Engineer: The target is an ACB domain-containing protein from Eumetazoa: MEEEFKSAVDKINNLASKPSNEDLLEIYGLYKQATVGDCNTDRPGFFDQKNRAKWDSWNSKKGMSTEEAKQAYIKKANSL
The starting nanobody, numbered sequentially along its chain, is: EVQLVESGGGLVQAGGSLRLSCVASGIPMITHALAWYRQPPGNERDWVATILDDDTDYADSVKGRFTVSRDNAKNTLYLQMNSLEPEDTATYYCWDRDLNIWGQGTLVTVSS

Folding the sequences together gives this model.
């Protein structure tokens, strides 16, 4: 599992073309859930739209176990 | 494991150039805000430059002389330092804002 997760992270960094913003946000949220766990920070301020979207993606994964998040990350990375 | 490792520091003459590298292991750089900080001898860490996606920002003291960039395929953050001055002498650190982790630092010494 951990080896597959590391390989999936490397795959994302080596993609031939940039994924959509929607896919990047999903990957970010799953990564944070997999490595940190449930979202534990306050939502960024209204004028910081990029960081709000990243936070929202992470927060939406709340309750997903780190194992589930790693599996979902691997599956998502492989689909790209 | 997740880590940041800086390299490329050394001794350089005033007016010279140096490029620092920060290799980001296990970090999906494409979605993270990354930064360079520096700590002059006997002083606190000072912000130098930040990159998020294609957006860059610089401390006033380095604008026009330093360029931050990244190569996602190599998992590497760069700091190109030109027109170096003795005041640029410091240990340079890379930082991942999204994980709040630091590298070990690389020493840059600028001689006059």

Analyst: All structures and binding outcomes here are computed, not measured.

Engineer: What does p.Ile27Ala do in CDR1?

Analyst: It is predicted to destabilize the complex, and no reliable pose emerges. The binder's Ile27 hydrogen-bonds to target Asn13 through its backbone, which alanine also has, so the contacts don't explain the loss.

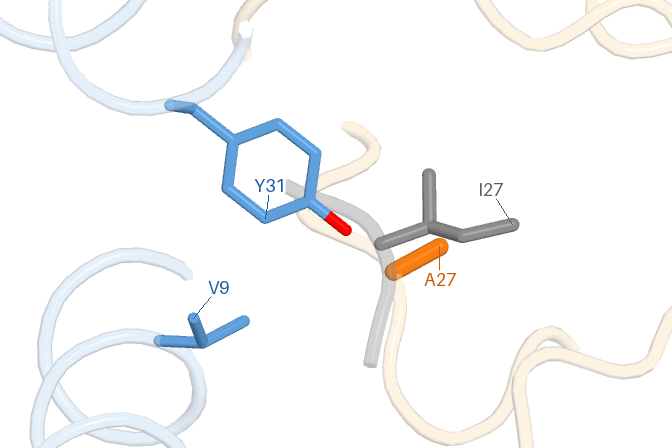
The p.Ile27Ala edit near target Val9 and Tyr31, with the old side chain gray, the new one orange and target residues blue. These views use one predicted model apiece and draw its polar contacts as dashes; the text goes by what most predictions agree on, which may be fewer bonds.

Engineer: And p.Pro28Ser/p.Thr31Asp, both in CDR1?

Analyst: This variant is a poorer predicted binder, with an uncertain pose. Pro28 rests against target Val9 and Tyr31, and the binder's Thr31 against target Leu24 and Tyr28. More polar replacements may suit these surfaces less well.

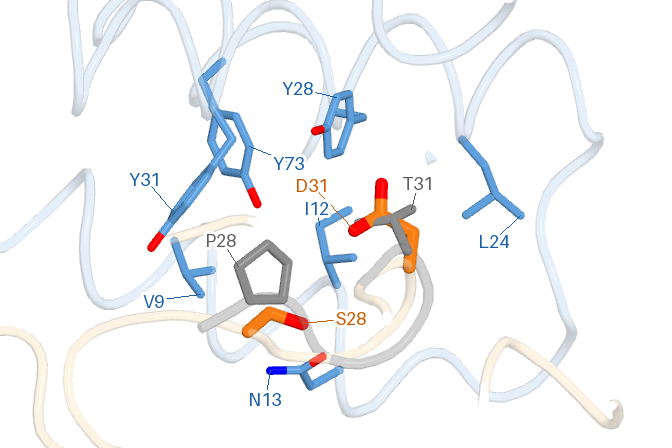
The p.Pro28Ser/p.Thr31Asp edits, overlaid on the earlier pose, near target Val9, Leu24, Tyr28 and Tyr31.

Engineer: What about p.Asp53Gly/p.Leu99Ile, in CDR2 and CDR3?

Analyst: The pair is predicted to be damaging and cannot be placed reliably. Glycine cannot make Asp53's salt bridges to target Lys18 and Lys50, while isoleucine reshapes a side chain lying against target Tyr31. Either could matter.

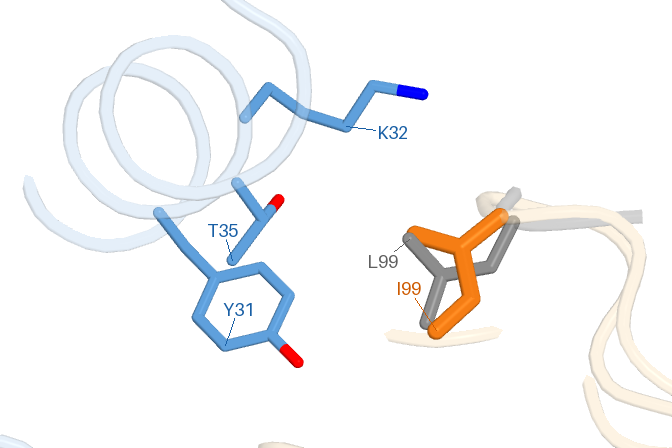
The p.Leu99Ile edit near target Tyr31, Lys32 and Thr35.

Engineer: How does p.Gly26Thr fare in CDR1?

Analyst: It is predicted to stabilize the complex and becomes the running best. Threonine keeps the backbone hydrogen bond to target Tyr31 and adds packing against target Phe5, Lys6 and Val9. That seems to outweigh lost contacts with target Tyr28 and Lys50.

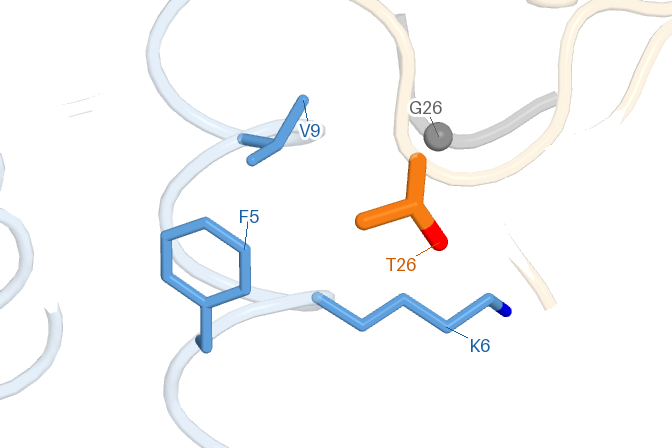
The p.Gly26Thr edit near target Phe5, Lys6 and Val9.

Engineer: On that background, p.Pro28Trp/p.Met29Gln?

Analyst: This is a much poorer predicted binder, without a dependable pose. Pro28 touches target Tyr31, and Met29 lies against target Asn13. Tryptophan may be too bulky here, though glutamine could share the blame.

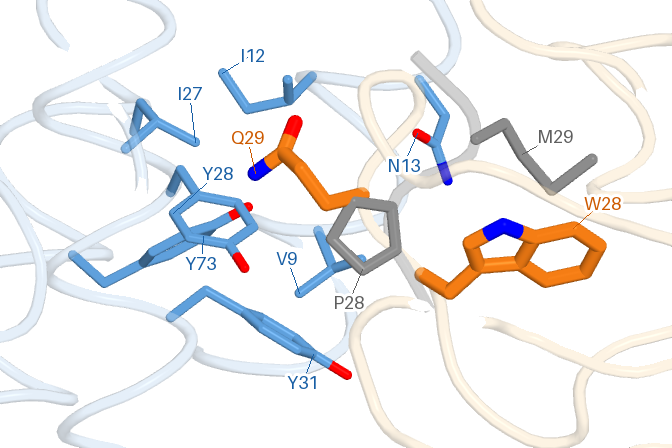
The p.Pro28Trp/p.Met29Gln edits, overlaid on the earlier pose, near target Val9, Asn13 and Tyr31.

Engineer: And p.Pro28Thr/p.Leu52Tyr, in CDR1 and CDR2?

Analyst: Together they are predicted to be highly advantageous, and both join the running best. Where proline touched target Tyr31, Thr28 packs against target Ile12 and hydrogen-bonds to target Tyr73, plausibly because it offers both a methyl and a hydroxyl. Leu52 only grazed target Lys50, whereas Tyr52 lies against it and hydrogen-bonds to target Lys54. The credit cannot be divided.

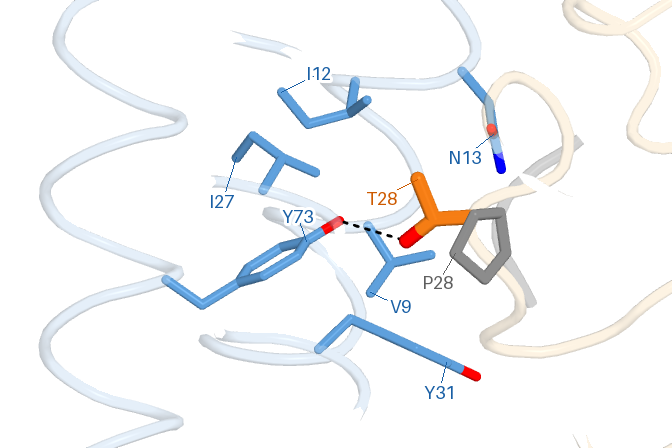
The p.Pro28Thr edit near target Ile12, Tyr31 and Tyr73.

Engineer: What comes of p.Tyr52Asp/p.Arg97Lys?

Analyst: The variant is a better predicted binder, so both edits enter the running best. Asp52 trades tyrosine's packing and hydrogen bond for a salt bridge to target Lys50. In CDR3, Lys97 only brushes target Asn51, as arginine did. Charge pairing is a plausible explanation, but neither edit is tested alone.

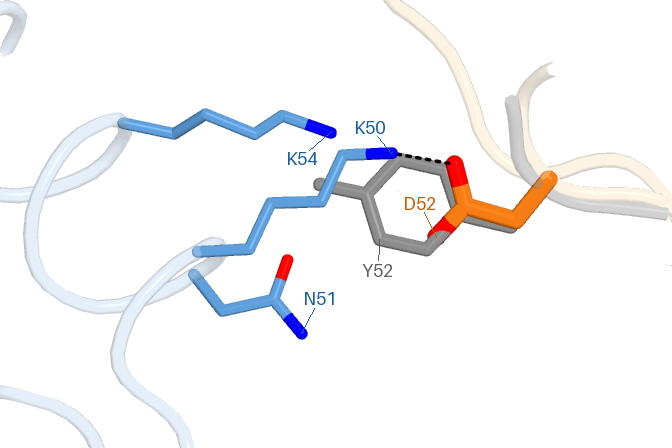
The p.Tyr52Asp edit near target Lys50, Asn51 and Lys54.

Engineer: Back in CDR1, p.His32Ile/p.Ala33Arg?

Analyst: These are predicted to destabilize the complex severely, leaving its arrangement uncertain. Isoleucine removes the His32 ring that sits against target Tyr28 and Tyr31. Ala33 is just within reach of target Lys54, which might repel an arginine.

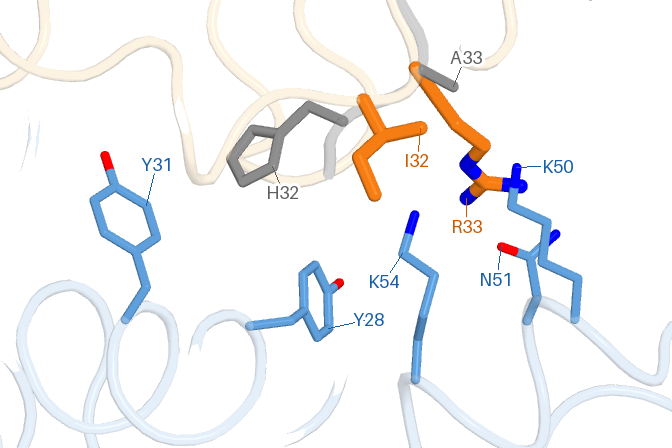
The p.His32Ile/p.Ala33Arg edits, overlaid on the earlier pose, near target Tyr28, Tyr31 and Lys54.

Engineer: How about p.Met29Ala/p.Asp98Gly?

Analyst: The pair is predicted to be very damaging, with no trustworthy pose. In CDR3, Asp98 packs against and hydrogen-bonds to target Tyr28 and forms a salt bridge with target Lys54. Glycine has no side chain for this, and alanine also trims Met29 beside target Asn13.

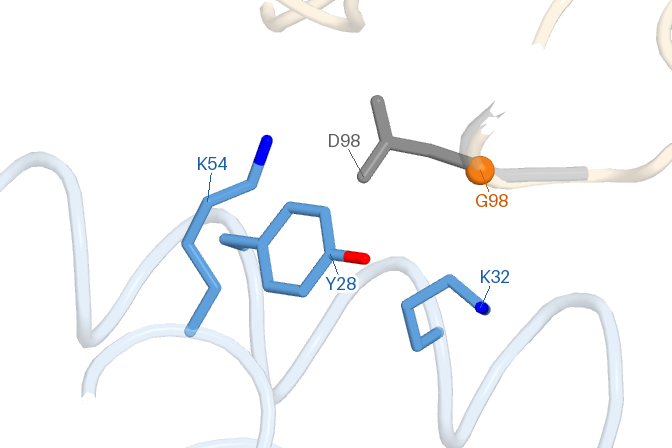
The p.Asp98Gly edit, overlaid on the earlier pose, near target Tyr28, Lys32 and Lys54.

Engineer: What happens with p.Thr26Ala/p.Ile30Pro?

Analyst: They give a poorer predicted binder. Ala26 keeps the backbone bond but loses target Phe5. Position 30 leaves target Leu24 for Ile12 and Asn13, and the binder's His32 loses target Tyr28. A new backbone bond from framework Ala73 to target Asn13 apparently doesn't compensate.

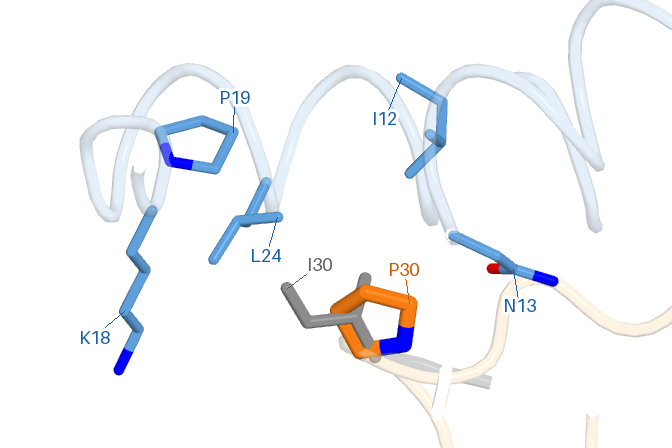
The p.Ile30Pro edit near target Ile12, Asn13 and Leu24.

Engineer: And p.Thr26Tyr/p.Thr28Ile?

Analyst: They are predicted to destabilize the complex strongly, and the pose is unresolved. Isoleucine lacks the hydroxyl that lets Thr28 hydrogen-bond to target Tyr73, and tyrosine may be too large where Thr26 meets target Phe5.

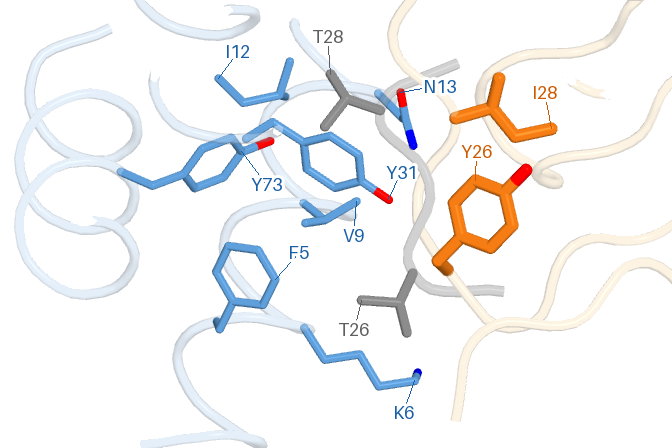
The p.Thr26Tyr/p.Thr28Ile edits, overlaid on the earlier pose, near target Phe5, Ile12, Tyr31 and Tyr73.

Engineer: What does p.Thr26Gly do alone?

Analyst: The reversion is predicted to be damaging. The backbone bond to target Tyr31 survives, but packing against target Phe5 disappears. This single edit supports a contribution from threonine's side chain.

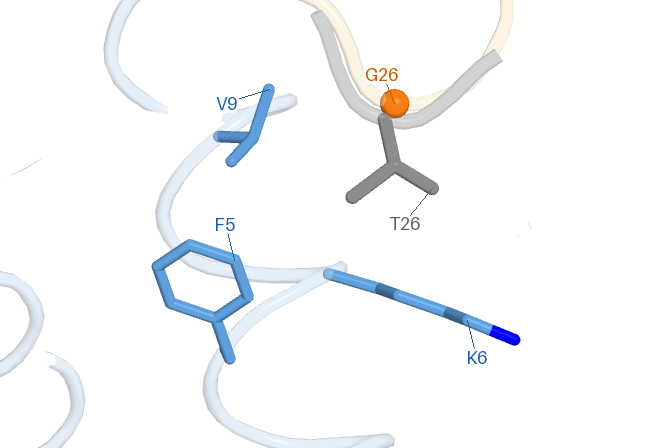
The p.Thr26Gly edit near target Phe5, Lys6 and Val9.

Engineer: What about p.Thr31Ile/p.Leu99Asp?

Analyst: This variant is a far poorer predicted binder. Ile31 keeps threonine's contacts and adds target Ile27. Asp99 replaces leucine's packing against target Tyr31 and Lys32 with a hydrogen bond and a salt bridge, respectively. Meanwhile, the binder's Thr26 loses target Phe5 and its His32 loses target Tyr28. Those losses, or the cost of stripping water from aspartate, may outweigh the gains.

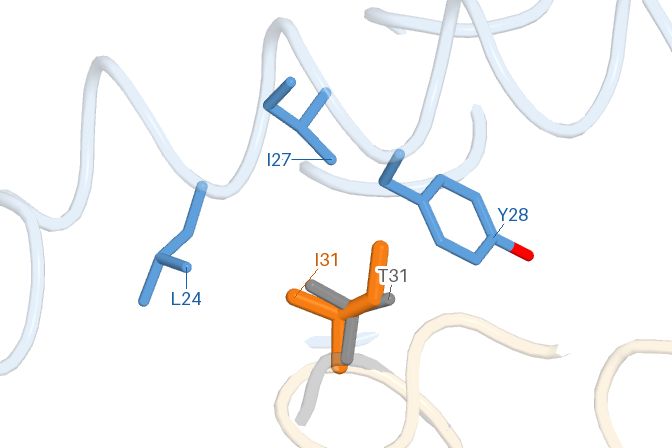
The p.Thr31Ile edit near target Leu24, Ile27 and Tyr28.

Engineer: And p.Thr26Met/p.His32Trp?

Analyst: These are predicted to be severely damaging, and no convincing pose forms. Both enlarge side chains already touching the target, Thr26 at Phe5 and His32 at Tyr28 and Tyr31, so crowding is possible at either site.

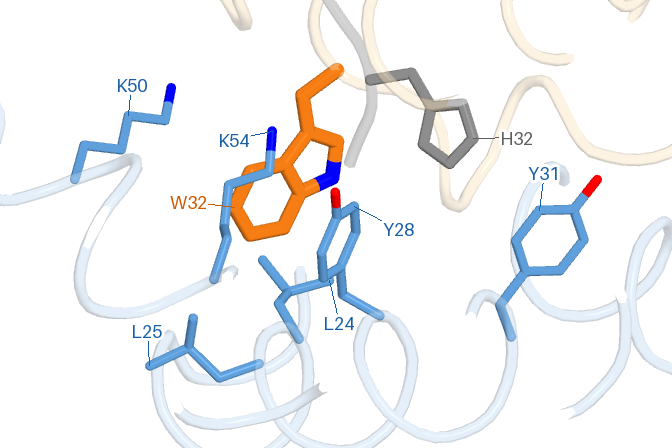
The p.His32Trp edit, overlaid on the earlier pose, near target Tyr28 and Tyr31.

Engineer: How does p.Ile27Val/p.Met29Phe fare?

Analyst: It is predicted to destabilize the complex. Both positions keep their backbone bonds to target Asn13, but Phe29 lacks methionine's packing there, which may contribute. The binder's Asp53 also switches its salt bridge from target Lys18 to Lys50.

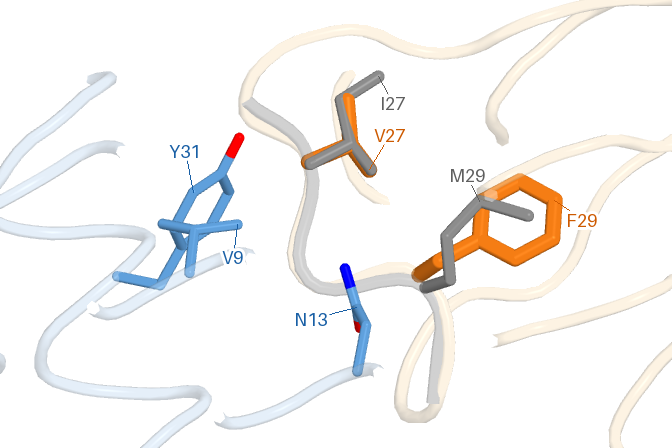
The p.Ile27Val/p.Met29Phe edits near target Val9, Asn13 and Tyr31.

Engineer: And p.Thr26Trp/p.Leu99Val?

Analyst: The result is a poorer predicted binder. Trp26 retains the backbone bond but rests against target Lys6 instead of Phe5. The shorter Val99 only skims target Tyr31 and Lys32, where leucine packed. Either loss could be responsible.

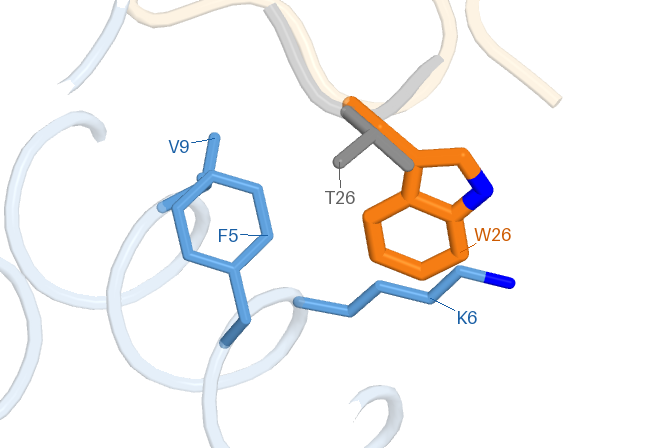
The p.Thr26Trp edit near target Phe5, Lys6 and Val9.

Engineer: Which design is best overall?

Analyst: The one carrying p.Gly26Thr/p.Pro28Thr/p.Leu52Asp/p.Arg97Lys. It is a far better predicted binder than the start, with a confidently modelled interface: EVQLVESGGGLVQAGGSLRLSCVASTITMITHALAWYRQPPGNERDWVATIDDDDTDYADSVKGRFTVSRDNAKNTLYLQMNSLEPEDTATYYCWDKDLNIWGQGTLVTVSS

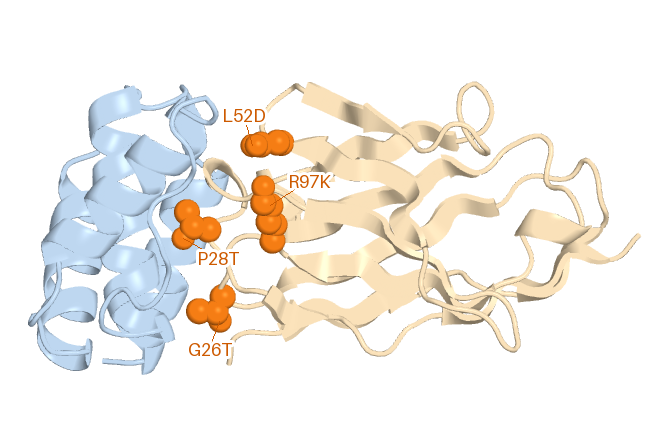
The final complex, with the target pale blue, the binder pale orange and side chains that differ from the start as orange spheres.

Engineer: What does this target want from a binder?

Analyst: The predictions favor a close-fitting CDR1. That means threonine at binder position 26 against target Phe5, and threonine at 28, reaching target Ile12 and Tyr73. They favor keeping Ile27 and Met29, whose backbones bond to target Asn13, with Ile30 and Thr31 against target Leu24 and the His32 ring against target Tyr28 and Tyr31.

In CDR2 and CDR3, they favor aspartates at binder positions 52, 53 and 98, facing target Lys50, Lys18 and Lys54, respectively, and nonpolar Leu99 against target Tyr31 and Lys32.

They disfavor shrinking binder residues 26 and 27. More tentatively, because the edits come in pairs, they disfavor bulky side chains at 26, 28 and 32, arginine at 33, removing the acids at 53 and 98, and replacing Leu99.